# Tuning an antibody interface on a DUF2442 protein

The antibody covered a surface of loops, strand residues and helices on a DUF2442 domain-containing protein from Thermotogae. Its heavy chain lay mainly over the target's N-terminus and a loop bearing a phenylalanine and an aspartate, while its light chain reached across the neighbouring helices.

Target sequence: MSIGVKSIKSCKPYQLILEFSNGEERAIDLEGILNKGKFSELRDPKVFCSACISFDTIQWSNGLDICPEYLFDHSRPIAALR

Starting antibody Fv: VH: QVQLQESGPGLVKPSETLSLTCTVSGFSVSENYLHWVRQAPGKGLEWLGVINLNGQTNYNTPFTSRLTISVDTSKNQFSLKLSSVTAADTAVYYCARQGLGYRYHWGQGTLVTVSS VL: EIVLTQSPDFQSVTPKEKVTITCRASQSDVLSPHWYQQKPDQSPKLLIKHDSTLMSGIPSRFSGSGSGTDFTLTINSLEAEDAATYYCQQGIPKRRTFGQGTKLEIK

Co-folded model of the target and the binder:
């Protein structure tokens, strides 16, 4: 099966809690991409928390999106954080 | 084992609709991103479009008016229709799936020639 | 939209040489691309996925790097079997456009 993002559970710059299509909830810290080209625009908290679900992944108000496999690979399970 | 196999007519007349089916095994069409890609003889790879987990499609810009990708879950197949074809649509057509664990699987490809 | 431009289009190479292929994105809104290898009359084979991760079973002489708009595929000590056409591709399922390809031939 493929992996997609089903919903955004919370947003605190620069962390998201995401629900994936496999039923997992995972935390991802996106600070590491904020020095990469247009992704630097996400430093603005209003832009960062503009994230919404589009085509099984996250899209921000500036039009950026990210591969859902990238989000899954760089996230950690919420159970592991507890 | 994951397998994908393209099938359809190898010859299509200009102005008609090119129609291909991808028959799959080892995975469900409803749980995977499914792609069509083509390659004209001697040319590079050209991504045509995708159908996602929710049945939504996104097509490469030049094809938005002519391309339809659809899924038949009862037969575990997905398909390509490209209308109003010309000789420029002659290519090897591949179906592909993107699976969990970053495993990408391609069909063997099928040549479709558009000619009178 | 995002265009991926590869360089060079063609390169004649000698075994054991280090080979570098570049992929330039027209906008800096791309994270690391996927890299594919295609041999004549075969379907494409994924070598490297996003974040420059080498796929299982791919020889360690292949590596990817880069950020922003400039990305590279490196073959460290070329083997004769590496003669093929190489493509970079956007790694987003929504949009999987390819670069135009780079053909490597053995001298």
């Amino acid at each position: 099966m493929s992996i997609g993002v089903k919903s955004i559970k919370s947003c605190k710059p620069y962390q998201l809690i995401l629900e994936f299509s496999n039923g997992e909830e995972r935390a991802i810290d996106l600070e590491g991409i904020l020095n990469k080209g247009k992704f630097s625009e996400l430093r603005d908290p209003k832009v960062f928390c503009s994230a919404c679900i589009s085509f099984d992944t996250i899209q921000w108000s500036n039009g950026l999106d990210i591969c859902p496999e990238y989000l899954f690979d760089h996230s950690r399970p919420i159970a592991a954080l507890r | 084992q994951v397998q994908l196999q393209e099938s359809g007519p190898g010859l299509v007349k200009p102005s008609e609709t090119l129609s291909l089916t991808c028959t799959v095994s080892g995975f469900s069409v409803s749980e995977n991103y499914l792609h069509w890609v083509r390659q004209a003889p001697g040319k590079g790879l050209e991504w045509l479009g995708v159908i996602n987990l929710n049945g939504q499609t996104n097509y490469n810009t030049p094809f938005t008016s002519r391309l339809t990708i659809s899924v038949d879950t009862s037969k575990n197949q997905f398909s390509l229709k490209l209308s109003s074809v010309t000789a420029a649509d002659t290519a090897v057509y591949y179906c592909a799936r993107q699976g969990l664990g970053y495993r990408y699987h391609w069909g063997q490809g099928t040549l479709v020639t558009v000619s009178s | 939209e995002i265009v991926l431009t590869q360089s060079p289009d063609f390169q004649s190479v000698t075994p054991k040489e280090k080979v570098t292929i570049t992929c330039r994105a027209s906008q800096s809104d791309v994270l690391s691309p996927h890299w594919y290898q295609q041999k004549p009359d075969q379907s494409p084979k994924l070598l490297i996925k996003h974040d420059s991760t080498l796929m299982s079973g791919i020889p360690s002489r292949f590596s990817g790097s880069g950020s922003g708009t400039d990305f590279t595929l490196t073959i460290n000590s070329l083997e004769a079997e590496d003669a093929a056409t190489y493509y970079c591709q956007q790694g987003i399922p929504k949009r999987r456009t390819f670069g135009q390809g780079t053909k490597l031939e053995i001298k």

All structures and binding effects described here came from prediction rather than experiment. Numbering is sequential along each chain, not by an antibody scheme. Antibody residues are labelled heavy or light, and all others belong to the target. Each trial was compared with the working design, the best variant up to that point.

## Trial 1

Heavy Asn32→Phe / light Arg95→Asp replaced an asparagine resting against target Met1 and an arginine salt-bridged to Asp65. The pair was predicted to diminish binding. The phenylalanine still met Met1, but the aspartate found no stable partner. Reversing a charge near Asp65 may have been responsible, although neither substitution was tested alone.

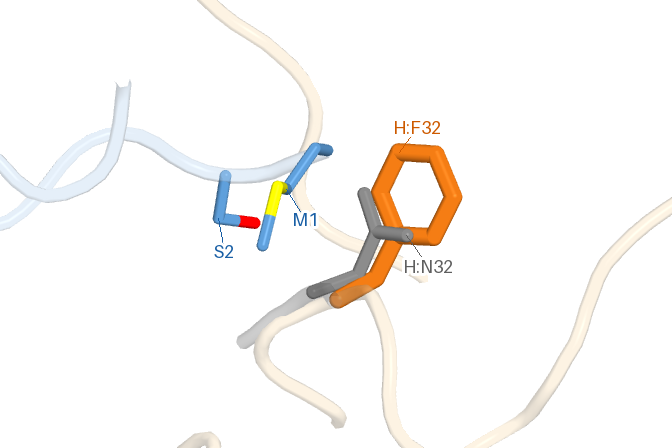
Heavy Asn32→Phe beside target Met1 and Ser2, with the old side chain gray, the new one orange and target residues blue. Here and below, any dashes link polar atoms that lie close in one sampled model; the text follows the consensus of the predictions, so the two can differ.

## Trial 2

Heavy Asn32→Leu / heavy Asn52→Lys / light Ile92→Asn altered residues touching, respectively, Met1, the Phe55–Asp56 loop and Asp65. This variant greatly underperformed in silico. The lysine formed a salt bridge with Asp56 and the new asparagine hydrogen-bonded to Asp65, but the leucine left Met1. Three hydrogen bonds from the heavy backbone to Ser2 and Asp56 also disappeared, probably outweighing the gains.

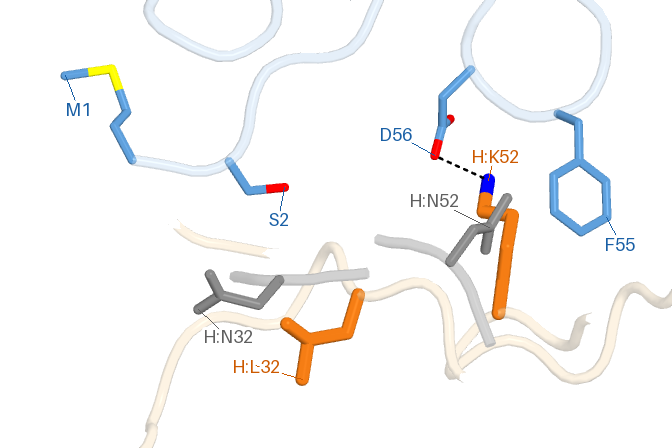
Heavy Asn52→Lys / heavy Asn32→Leu with target Met1, Ser2, Phe55 and Asp56.

## Trial 3

In light Val30→Phe / light Pro93→Val, the original valine had only grazed Phe39, and the proline had lain against Cys67 and Pro68. The combination was predicted to boost binding and became the working design. Light Val93 kept both contacts and added Phe55, whereas light Phe30 remained marginal. Broader hydrophobic packing, including heavy Leu100 against Phe72, may have offset the loss of light Arg95's salt bridge.

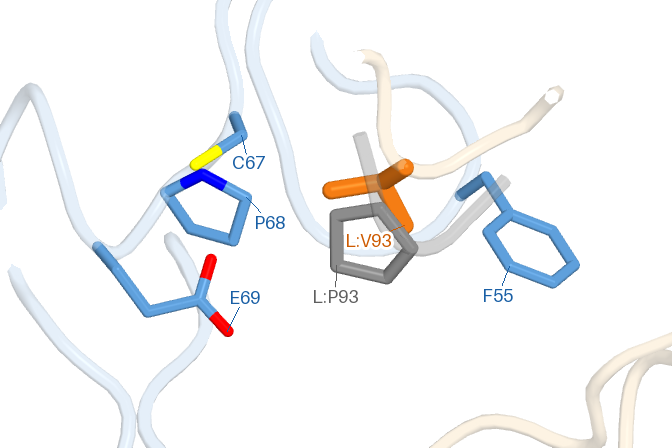
Light Pro93→Val with target Phe55, Cys67, Pro68 and Glu69.

## Trial 4

Heavy Tyr33→Ala / heavy Thr57→Ala / heavy Arg97→Phe removed a tyrosine hydrogen-bonded to Ser2 and Asp56, along with residues that brushed Phe55 and Met1. The set was predicted to be roughly neutral and was not retained. Heavy Ala33 made no lasting contact, but new interactions from the third heavy loop to Ile3, Pro68 and Glu69 may have compensated.

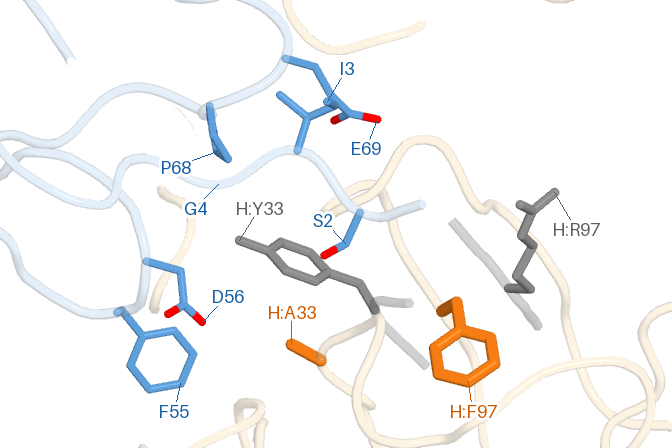
Heavy Tyr33→Ala / heavy Arg97→Phe near target Ser2, Ile3, Phe55, Asp56 and Glu69.

## Trial 5

Heavy Gln98→Asn / light Ser28→Ile changed a glutamine hydrogen-bonded to Ser2 and Glu69 and a serine bonded twice to the Lys38 backbone. The variant underperformed the working design in silico. The shorter amide no longer reached Glu69, and the isoleucine leaned on Gly37 without either bond to Lys38. Either loss could explain the decline.

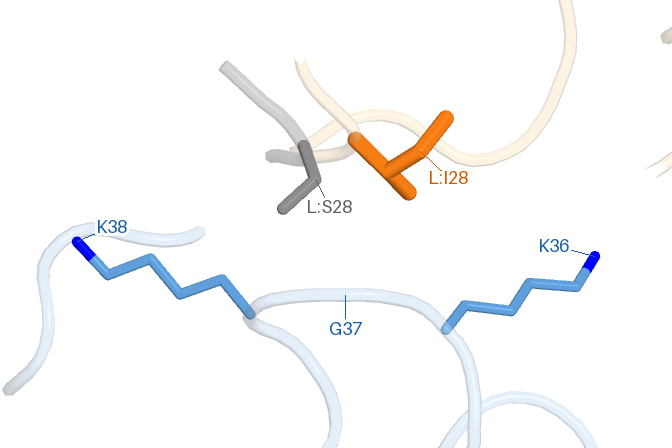
Light Ser28→Ile beside target Lys36, Gly37 and Lys38.

## Trial 6

Heavy Gly99→Lys added a long side chain where glycine had scarcely contacted Met1 and Ser2. This single substitution was predicted to be strongly deleterious. Although the lysine packed against Met1, heavy Leu100 and heavy Tyr102 lost hydrogen bonds to the target backbone. Glycine probably permitted a loop shape that positioned these neighbours.

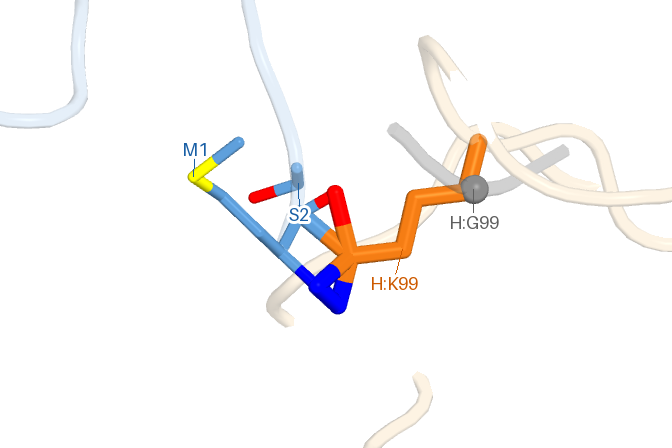
Heavy Gly99→Lys beside target Met1 and Ser2.

## Trial 7

Heavy Asn32→Asp / heavy Asn52→Ser replaced amides hydrogen-bonded to the Met1 backbone and to Asp56. Together they were predicted to diminish binding. The serine kept a bond to Asp56, but the aspartate released Met1, and nearby bonds to Ser2 vanished. Unlike asparagine, a charged aspartate side chain cannot donate a hydrogen bond, which may have loosened the hold on the N-terminus.

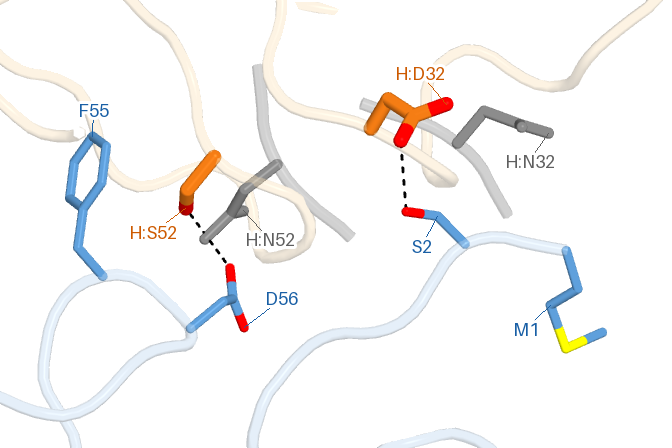
Heavy Asn52→Ser / heavy Asn32→Asp with target Met1, Ser2, Phe55 and Asp56.

## Trial 8

Heavy Asn52→Tyr / light Ser28→Glu / light Phe30→Met involved hydrogen-bond partners of Asp56 and Lys38 and a residue on the fringe of Phe39. In silico, the variant underperformed. The tyrosine touched Phe55 without bonding to Asp56, the glutamate kept only the backbone-to-backbone bond to Lys38, and the methionine stayed peripheral. Heavy Val50 and heavy Asn58 both lost Phe55, suggesting crowding by the tyrosine.

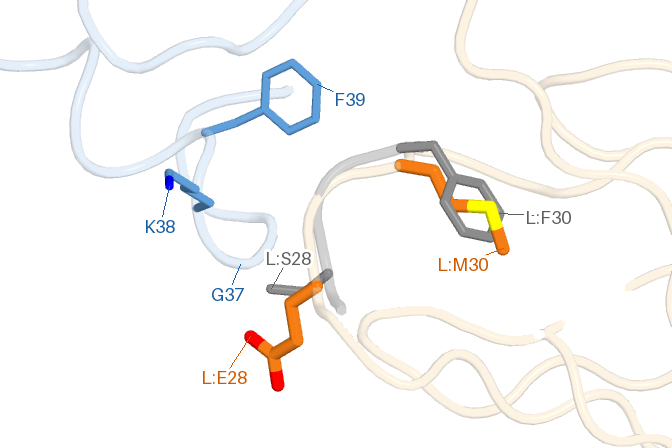
Light Ser28→Glu / light Phe30→Met with target Gly37, Lys38 and Phe39.

## Trial 9

Heavy Leu53→His / light Leu31→Thr exchanged two leucines, the first against Asp56 and the second among Ile33, Lys36, Phe39 and Tyr70. These substitutions were predicted to diminish binding sharply. The histidine hydrogen-bonded to Asp56, but the threonine gave up all four partners and merely skimmed Ile66. It was probably too short and polar for that largely hydrophobic patch, though the histidine may have contributed too.

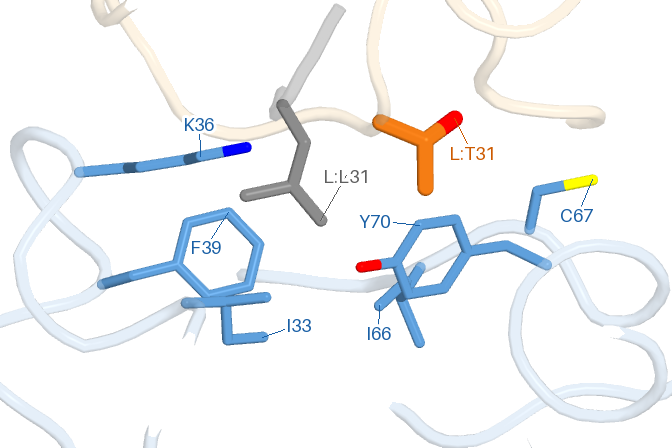
Light Leu31→Thr among target Ile33, Lys36, Phe39, Ile66 and Tyr70.

## Trial 10

The substitutions were heavy Asn58→Ser / heavy Tyr102→Arg / light Lys94→Arg. The asparagine had touched Phe55; the tyrosine, Glu69, Tyr70 and Asp73; and the lysine, Ser54, Phe55 and Gln59. The variant outperformed the working design in silico and replaced it. Heavy Ser58 stayed against Phe55, heavy Arg102 had no persistent partner, and light Arg94 added a salt bridge with Asp65 to the lysine's contacts. Extra positive charge may have suited this acidic surface, but the three contributions could not be separated.

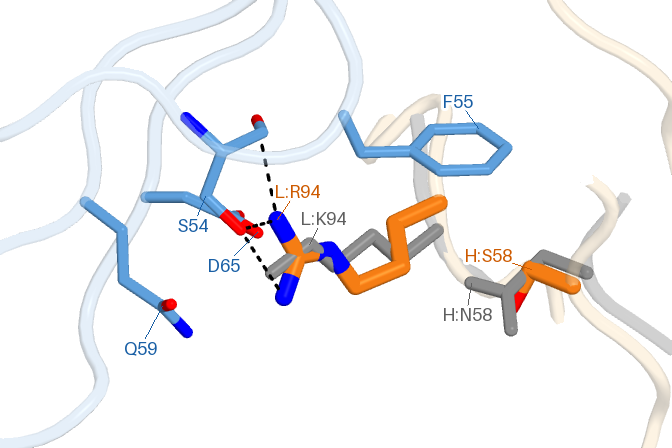
Light Lys94→Arg / heavy Asn58→Ser with target Ser54, Phe55, Gln59 and Asp65.

## Trial 11

Light Val93→Pro restored the starting residue where valine had contacted Phe55, Cys67 and Pro68. It was predicted to be beneficial and was carried forward. The proline now lay against Thr57, Asp65, Ile66 and Cys67, and its ring perhaps steadied the loop. In hindsight, light Phe30 may have supplied the gain in trial 3, although its contacts did not show how, and the surrounding sequence had since changed.

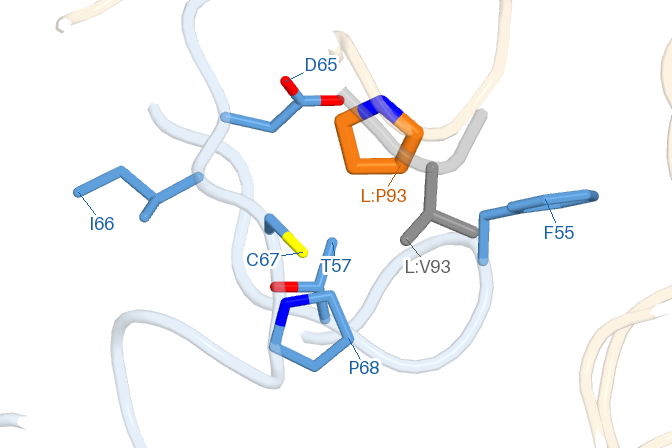
Light Val93→Pro among target Phe55, Thr57, Asp65, Ile66, Cys67 and Pro68.

## Trial 12

Heavy Tyr33→Val / heavy Gly101→Leu replaced a tyrosine spanning Ser2, Ile3, Asp56 and Pro68 and a glycine just within reach of Glu69. Predicted to be about neutral, the pair was set aside. The valine engaged only Ser2, and the leucine hardly reached Asp73. As in trial 4, the tyrosine appeared less important than its contacts suggested.

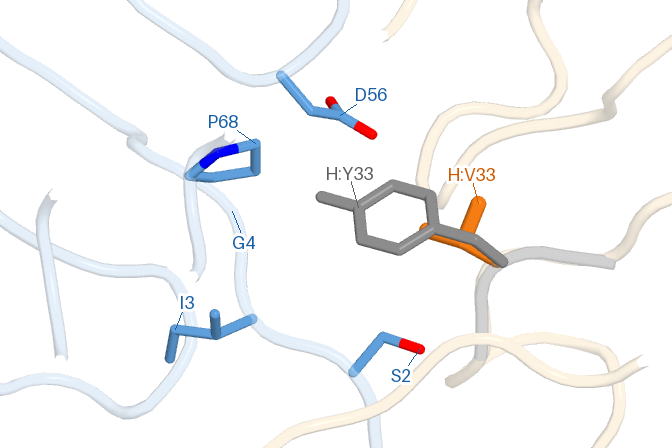
Heavy Tyr33→Val with target Ser2, Ile3, Gly4, Asp56 and Pro68.

## Trial 13

In heavy Asn32→Asp / heavy Thr57→Val / light Ser28→Phe, the asparagine and serine had bonded to the backbones of Met1 and Lys38, and the threonine had brushed Phe55. The variant underperformed by a wide margin in silico. The valine remained peripheral, the aspartate made only glancing contact, and the phenylalanine rested on Lys36 and Gly37. Losing hydrogen bonds at two separate sites was the likely cost.

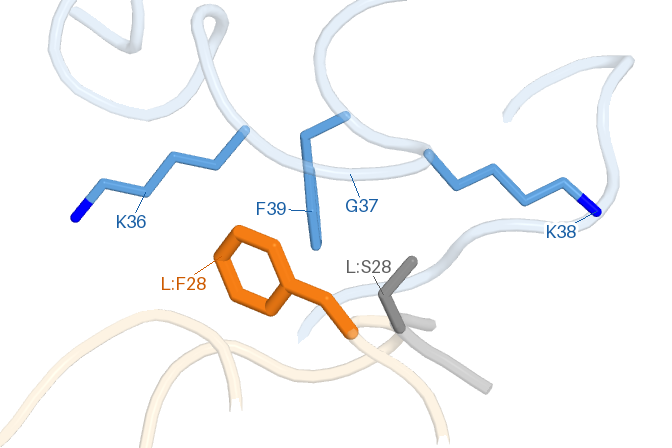
Light Ser28→Phe beside target Lys36, Gly37, Lys38 and Phe39.

## Trial 14

Heavy Asn54→Asp / heavy Tyr104→Phe / light Ser28→Arg altered residues hydrogen-bonded to Asp56, Glu69 and Lys38, respectively. The set was predicted to be severely deleterious. It placed the new aspartate near Asp56 and the arginine near Lys36, while the phenylalanine, lacking a hydroxyl, lost Glu69. Repulsion between like charges probably compounded the missing bonds.

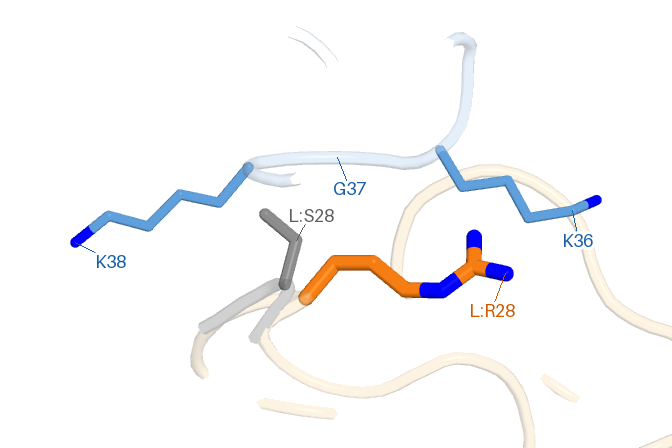
Light Ser28→Arg beside target Lys36, Gly37 and Lys38.

## Trial 15

Heavy Leu53→Gln / light Asp51→Ala removed a leucine contacting Ile3 and Asp56 and an aspartate lying against Tyr70 and His74, close to Asp73. The pair was predicted to diminish binding greatly. The glutamine hydrogen-bonded to Ser2, Ser21 and Asp56, while the alanine fell out of contact. New polar bonds and relief of a like-charge pairing apparently could not repay the lost packing.

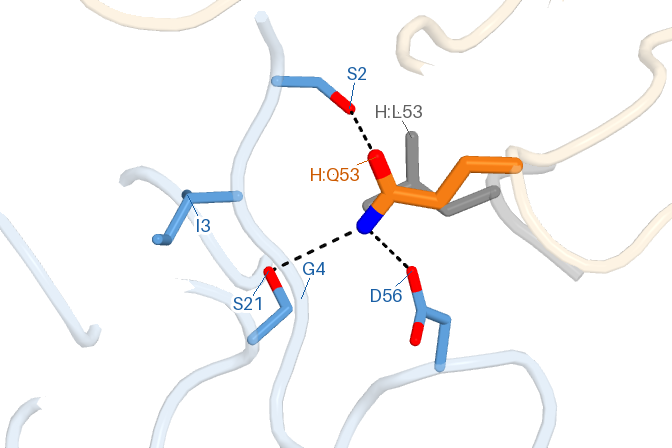
Heavy Leu53→Gln with target Ser2, Ile3, Gly4, Ser21 and Asp56.

## The resulting design and the target's preferences

The best design was that of trial 11, which far outperformed the start in silico. Its net substitutions were heavy Asn58→Ser / heavy Tyr102→Arg / light Val30→Phe / light Lys94→Arg.

Final sequence: VH: QVQLQESGPGLVKPSETLSLTCTVSGFSVSENYLHWVRQAPGKGLEWLGVINLNGQTSYNTPFTSRLTISVDTSKNQFSLKLSSVTAADTAVYYCARQGLGRRYHWGQGTLVTVSS VL: EIVLTQSPDFQSVTPKEKVTITCRASQSDFLSPHWYQQKPDQSPKLLIKHDSTLMSGIPSRFSGSGSGTDFTLTINSLEAEDAATYYCQQGIPRRRTFGQGTKLEIK

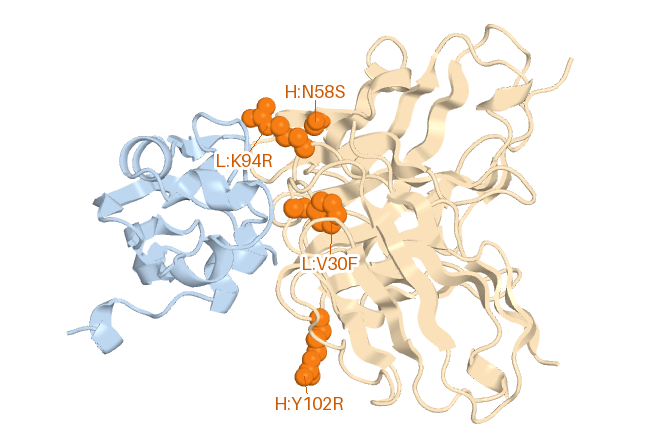
The final complex, with the target pale blue, the antibody pale orange and side chains differing from the start as orange spheres.

Because most substitutions came in groups, the clearest predicted preferences were for glycine over lysine at heavy 99 and proline over valine at light 93. More tentatively, the predictions favored neutral hydrogen-bonding side chains: heavy Asn32 and light Ser28 at the Met1 and Lys38 backbones, heavy Asn52 and heavy Asn54 at Asp56, and heavy Gln98 and heavy Tyr104 at Glu69. They also favored leucine at light 31, against Phe39 and Tyr70, and at heavy 53, against Ile3 and Asp56. Arginine at light 94 appeared to suit the surface at Ser54 and Phe55, while heavy 33 tolerated smaller residues.

The predictions argued against bulky replacements for light Ser28, negative charge facing Asp56 or Asp65, positive charge beside Lys36, and polar substitutes for well-packed leucines.